Changing a minibinder against acyl carrier protein, side chain by side chain

A surface that mixes hydrocarbon with charge poses a double problem: a binder has to cover the nonpolar side chains while leaving the charged ones either paired or in water. The site considered here, on an acyl carrier protein from Burkholderiales, is such a surface. It is mostly helical, with valines and methionines lying among aspartates, glutamates and arginines.

The target sequence is: MSIPAQGLLADTRNQVHDVITTIMPSLPRAQIDDGRHLKDIGADSVDRVEIIMLLRERMGLSAPMSLFGDVPDIAGLVTLLARLRQEAA

The starting design, a minibinder of 67 residues, is: MSPEEIERYIKKLALRLMKEVDPEGTLSLEDVERAVVFFMSLMQGGVPEEEAARKLEELAEALRRRQ

All structures here, and all verdicts on whether a change helps, harms or makes no difference, are computed rather than measured.

The starting binder meets the target with two helices. On the first, L15, M18 and K19 gather around the target's V46, and L15 also lies against the target's E50. The binder's K19 forms salt bridges with the target's D44 and D47, while its K11 rests on the target's M53 and pairs with E57. In the binder's connecting loop, the backbone of G25 makes a hydrogen bond to the target's S45. On the second helix, L29 sits against the target's R48, V49 and F68, V32 against its V46 and V49, and E33 against its M65, with a salt bridge to its R56. Each trial alters the best design so far and is compared with it.

In trial 1, the binder carries L29A, and its predicted association with the target is strongly favored over that of the starting design. Alanine gives up the leucine's contacts with the target's R48, V49 and F68 and settles against M65 instead. The effects spread along the binder: K12 gains a salt bridge to the target's E50, E30 comes to rest on the target's S66, and G25 loses its hydrogen bond. The smaller side chain may let the binder seat itself differently, so the benefit need not arise at position 29 itself. L29A is carried forward.

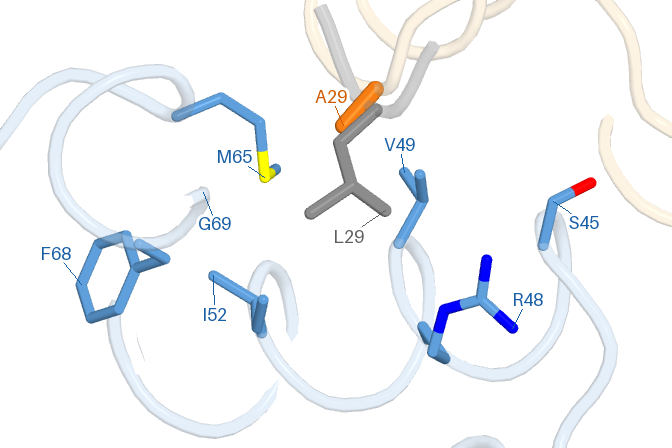
L29A beside target residues S45, R48, V49, I52, M65, F68 and G69, with the old side chain gray, the new one orange and the target's residues blue. Throughout, dashed lines are the polar contacts of just the one model drawn; the description keeps to bonds found in a majority of the models.

Trial 2 engineers E33R into the best design so far, and the change is predicted to loosen binding greatly. The glutamate pairs with the target's R56 and lies against M65, whereas the arginine variant cannot be placed reliably on the target. A likely reason is that the salt bridge is gone and a positive charge now faces another positive charge. E33 stays.

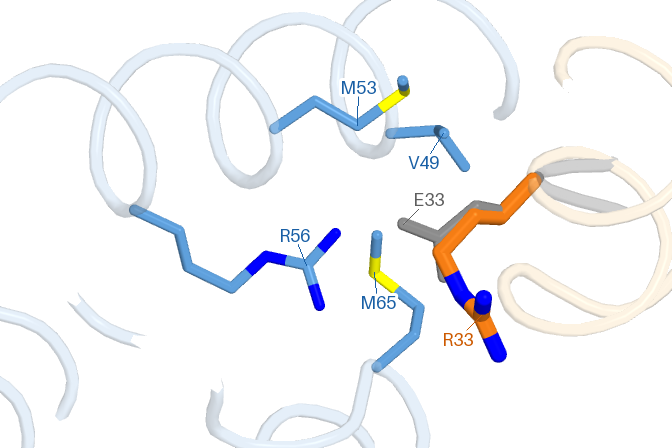
E33R laid onto the earlier design's pose, with target residues V49, M53, R56 and M65.

Trial 3 tests E33L, after which modelled binding is sharply reduced. Leucine might in principle suit the target's M65, and it brings no charge to repel R56, yet no dependable bound arrangement emerges. This suggests that losing the carboxylate is damaging even without a reversal of charge. The change is dropped.

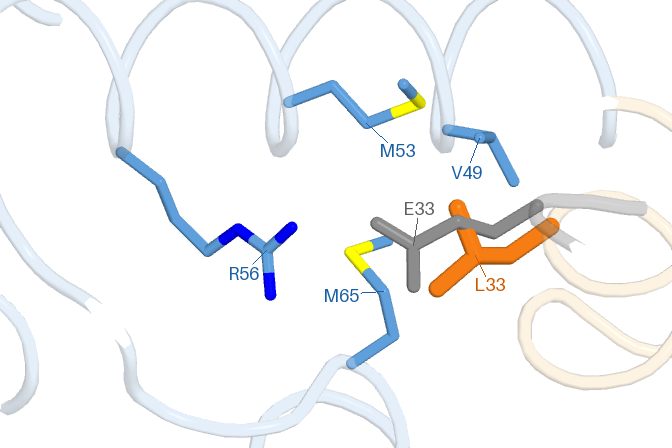
E33L with target residues V49, M53, R56 and M65.

In trial 4, K11I/E30A makes for a much worse binder in the prediction. Isoleucine at position 11 keeps the contact with the target's M53 but cannot form the lysine's salt bridge to E57. On the second helix, E30 lies against the target's S66 and hydrogen-bonds to its backbone, while the alanine that replaces it only grazes M65. The binder's M18 also slips away from the target's V46. Both changes remove a polar interaction, and this trial cannot divide the cost between them. Neither is kept.

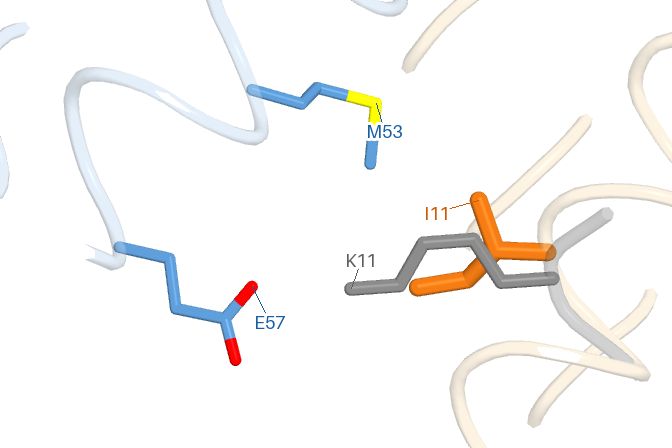
The K11I change with target residues M53 and E57.

The binder of trial 5, with E30F/V32L, is expected to bind far less avidly than the best design so far. Phenylalanine cannot reproduce the hydrogen bond from E30 to the target's S66, and leucine alters the shape that V32 presents to the target's V49. The variant's position on the target is too uncertain to show whether lost bonding, added bulk or both are responsible. Both changes are set aside.

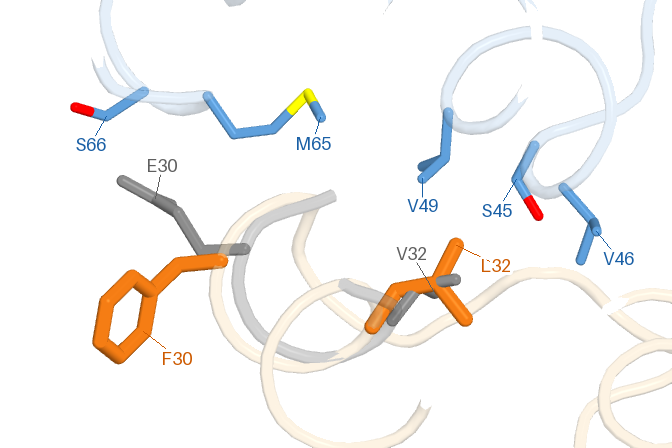
E30F/V32L laid onto the earlier design's pose, with target residues S45, V46, V49, M65 and S66.

As a result of E30G in trial 6, a great deal of predicted affinity is lost. Like alanine, glycine gives up the hold on the target's S66 and merely brushes M65, and the binder's M18 again loses its seat on the target's V46. Since this change stands alone, it shows that position 30 matters in this design. The glutamate may steady the binder in a way that reaches the first helix, though glycine can also weaken a helix. E30 is retained.

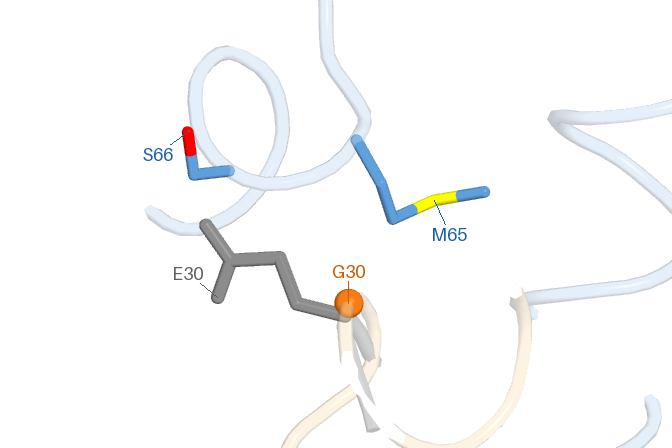
E30G with target residues M65 and S66.

For the binder carrying V32I in trial 7, the computed association is favored over that of the best design so far. Valine here contacts the target's V49, and isoleucine keeps that contact while reaching S45 as well. It adds a single carbon and preserves valine's branching next to the backbone, which plausibly fills a little more space without upsetting the fit. V32I joins L29A in the best design so far.

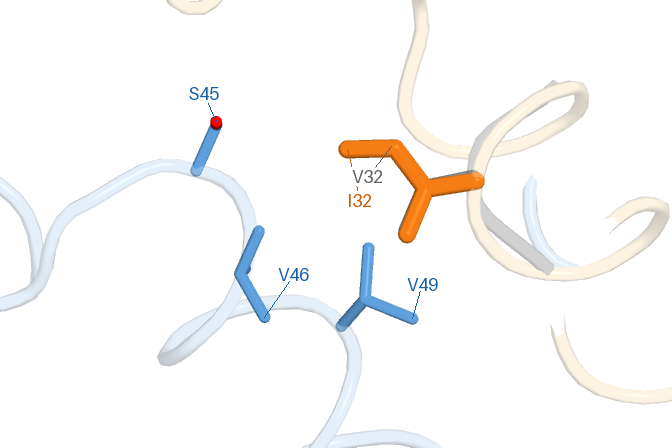
V32I with target residues S45, V46 and V49.

Introduced in trial 8, M18V is predicted to leave binding about where it is. In the current design this first-helix methionine makes only glancing contact with the target's V46, and valine does the same. With so little surface involved, exchanging one nonpolar side chain for the other seems to matter little. The design keeps M18.

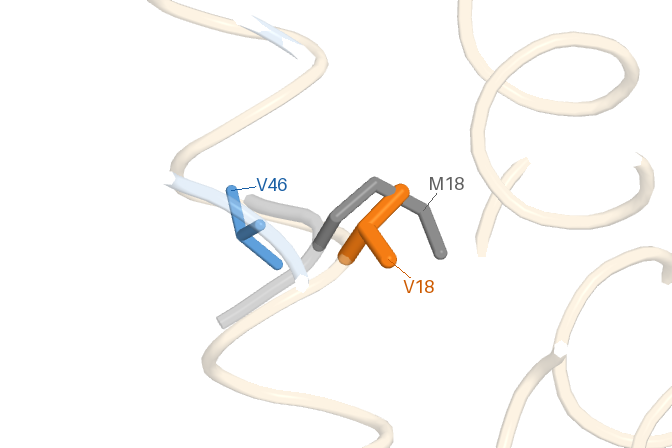
M18V with target residue V46.

Trial 9 combines K19Y/E33I, and predicted binding falls steeply. These changes remove salt bridges on both binder helices, from K19 to the target's D44 and D47 and from E33 to its R56. Neither replacement is charged, and the variant finds no well-defined place on the target. Lost charge pairing is a reasonable explanation, but the share of each change is unknown. Neither goes forward.

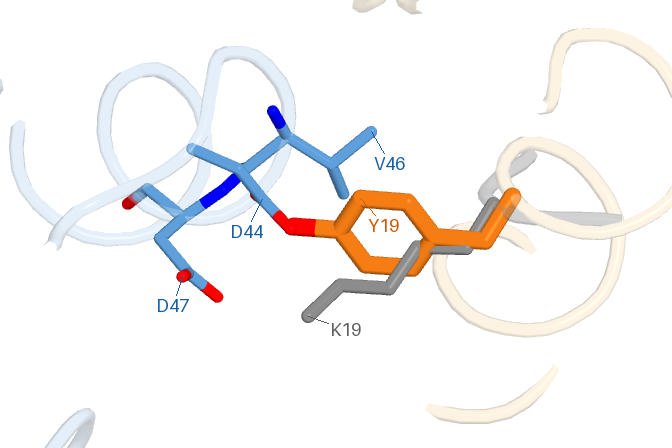
The K19Y change laid onto the earlier design's pose, with target residues D44, V46 and D47.

In trial 10, K19Y alone makes for a far worse predicted binder. Lysine suits this spot in two ways, since its hydrocarbon stem lies along the target's V46 and its positive tip meets D44 and D47. Tyrosine offers nonpolar surface but no positive charge, and the bound structure is again uncertain. This change is therefore harmful even with E33 intact, probably because the aspartates lose their partner. K19 stays.

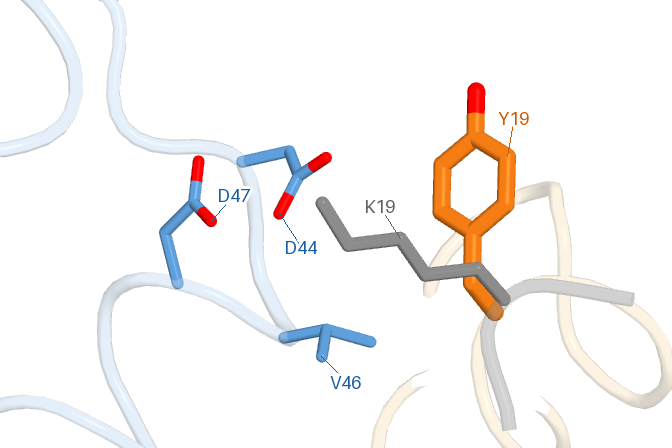
K19Y with target residues D44, V46 and D47.

With E33Y, the binder of trial 11 is expected to bind much less avidly than the best design so far. The tyrosine lies against the target's M53, R56 and M65 and even hydrogen-bonds to R56. However, the salt bridge is gone, and the binder's A29 loses contact with the target's M65. A neutral hydrogen bond and broader packing apparently do not make up for those losses, so touching more of the target is no guarantee of a better design. The change is discarded.

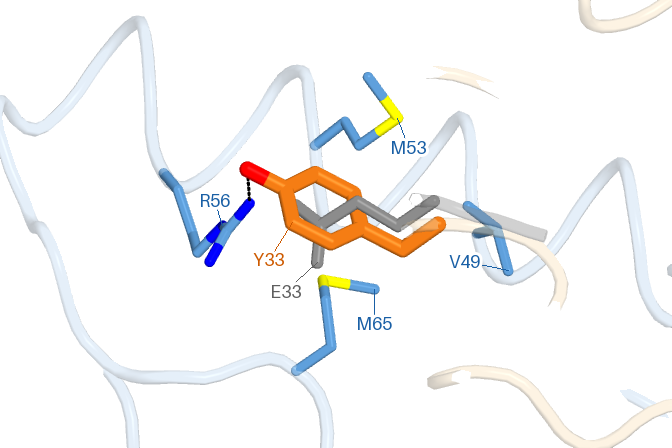
E33Y with target residues V49, M53, R56 and M65.

As a result of I32Y in trial 12, much of the computed affinity is lost. Isoleucine fits against the target's S45 and V49, while the tyrosine variant yields no trustworthy complex. Given that the small step from valine to isoleucine helps, the likely reading is that this space takes one more carbon but not an aromatic ring with a polar tip. I32 remains.

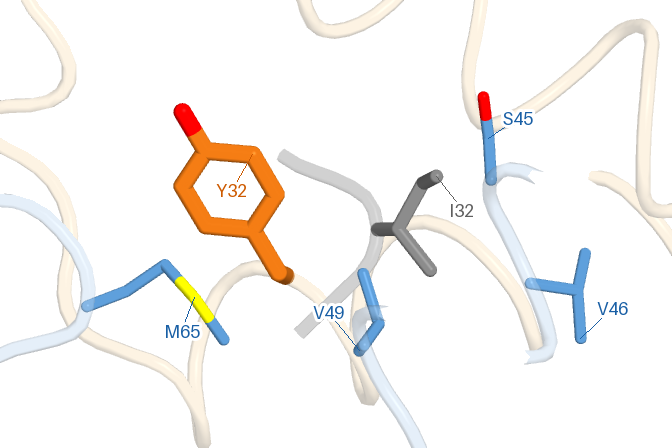
I32Y with target residues S45, V46, V49 and M65.

In trial 13, the binder carries K12Q, and its predicted association is on par with that of the best design so far. The first-helix lysine forms a salt bridge with the target's E50, whereas glutamine makes no lasting contact with the target. Salt bridges evidently differ in value, and the contacts alone do not explain why this one is dispensable. With nothing gained, K12 is kept.

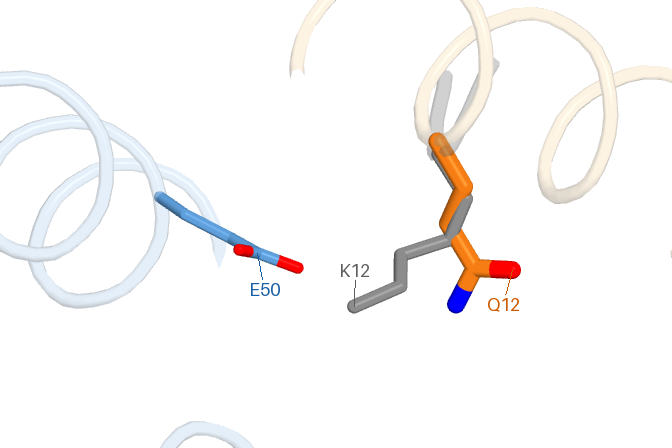
K12Q with target residue E50.

Built into the best design so far in trial 14, E33M markedly loosens modelled binding. Methionine is unbranched, flexible and close to glutamate in size, so it might seem able to preserve the contact with the target's M65. It has no charge to offer R56, however, and no clear binding geometry results. This strengthens the inference that position 33 depends on charge as well as reach. The glutamate stays.

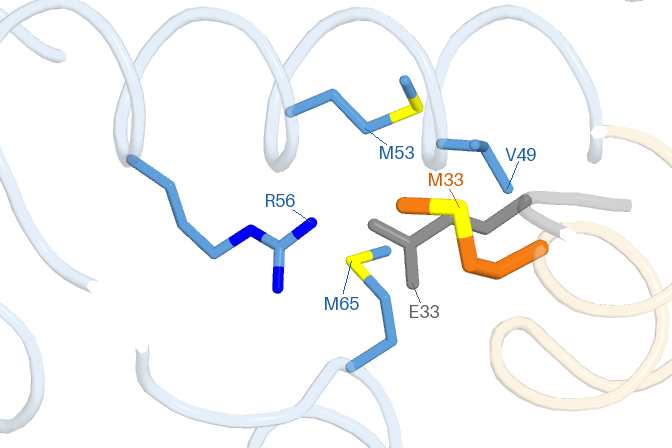
E33M with target residues V49, M53, R56 and M65.

Trial 15 brings K11Q/A29L, after which predicted binding is improved. Glutamine at position 11 gives up the salt bridge to the target's E57 and only skims M53. Leucine, back at position 29, keeps the alanine's contact with the target's M65 and adds S45, R48 and V49. Both changes are carried forward.

Removing this same leucine helps in trial 1, but its surroundings now differ, with isoleucine at 32 and glutamine at 11. It also sits differently, touching the target's S45 and M65 and no longer F68. The value of a side chain may thus depend on its neighbors, although neither change is tested alone here and neither can claim the gain.

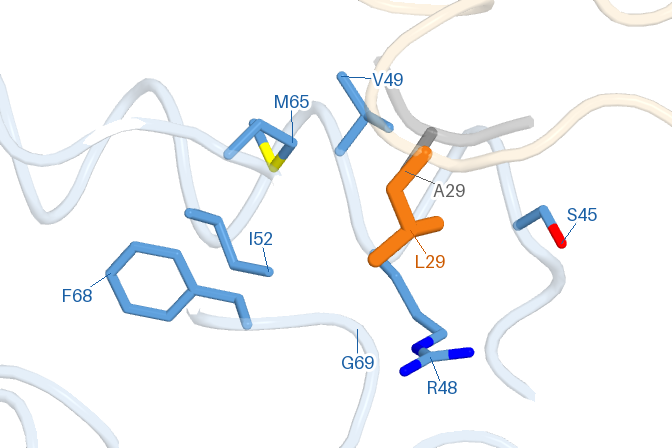
The A29L change with target residues S45, R48, V49, I52, M65, F68 and G69.

In trial 16, E33T makes for a much poorer binder by prediction. Threonine still touches the target's M65, but it is short and neutral and forms no salt bridge with R56. The binder's M18 also loses its contact with the target's V46. A small polar group appears to be no substitute for the carboxylate, and the change is not kept.

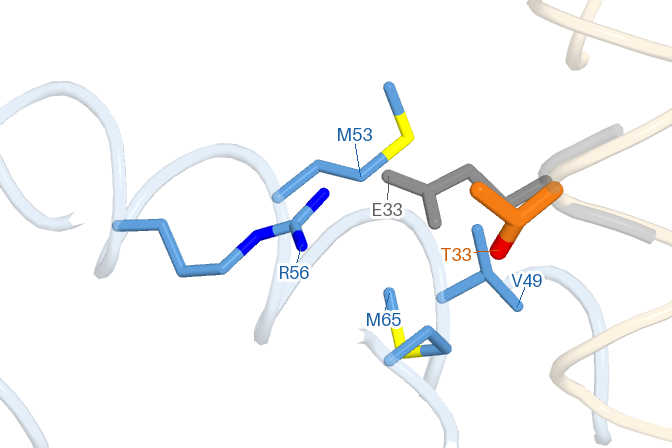
E33T with target residues V49, M53, R56 and M65.

The binder of trial 17, with L15N/L29N, is expected to hold the target far less avidly than the best design so far. L15 covers the target's V46 and E50, and L29 covers its S45, R48, V49 and M65. With asparagine at both positions, the binder has no convincing placement. Putting polar amides against largely nonpolar surface is probably costly, and asparagine is also less suited to helices, but the effects of the two changes cannot be separated. Both leucines stay.

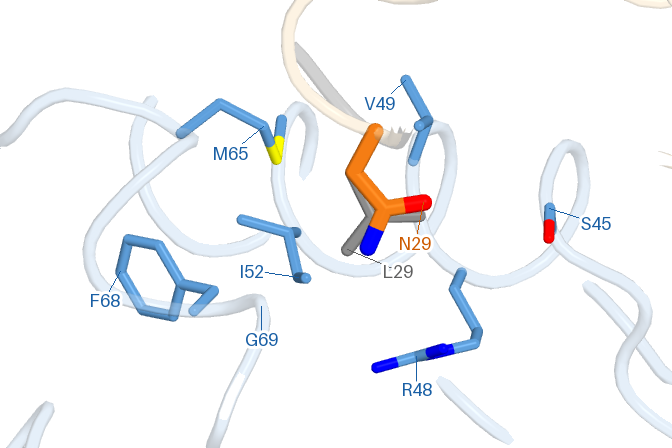
The L29N change laid onto the earlier design's pose, with target residues S45, R48, V49, I52, M65, F68 and G69.

The best design overall is the one from trial 15. Because position 29 returns to leucine, it differs from the start only by K11Q/V32I. It is predicted to bind far better than the starting design, and its interface is modelled with confidence.

Its sequence is: MSPEEIERYIQKLALRLMKEVDPEGTLSLEDIERAVVFFMSLMQGGVPEEEAARKLEELAEALRRRQ

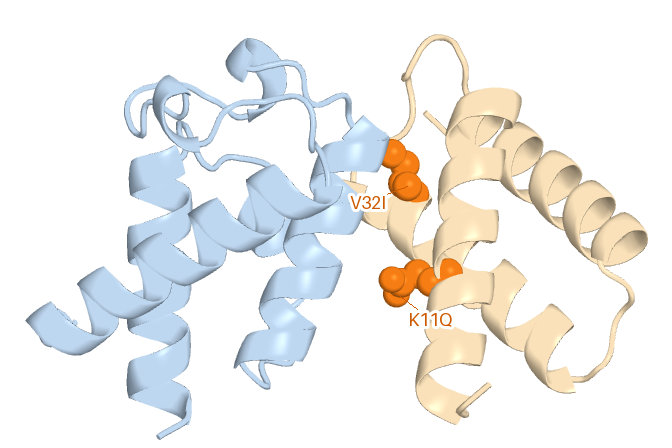
The whole final complex, with the target pale blue, the binder pale orange and the side chains changed by K11Q/V32I as orange spheres.

Against this target, the predictions favor an aliphatic center flanked by matched charges. The binder's position 19 should supply a positive side chain, here lysine, for the target's D44 and D47. Position 33 should supply a negative one, here glutamate, for the target's R56, as arginine, leucine, tyrosine, methionine and threonine all fare much worse. Glutamate is also favored at position 30, beside the target's S66.

Between these charges, the favored design covers the target's V46 and V49 with leucine at 15, isoleucine at 32 and leucine at 29, where alanine also serves depending on the rest of the design. The binder's V36 meets the target's M53 but is untested. There is more freedom elsewhere on the first helix: position 18 accepts valine, position 12 accepts glutamine, and the best design does without a salt bridge from position 11. The predictions argue against removing the charge at 19 or 33, cutting away the side chain at 30, putting a ring as large as tyrosine's at 32, or making 15 and 29 polar together.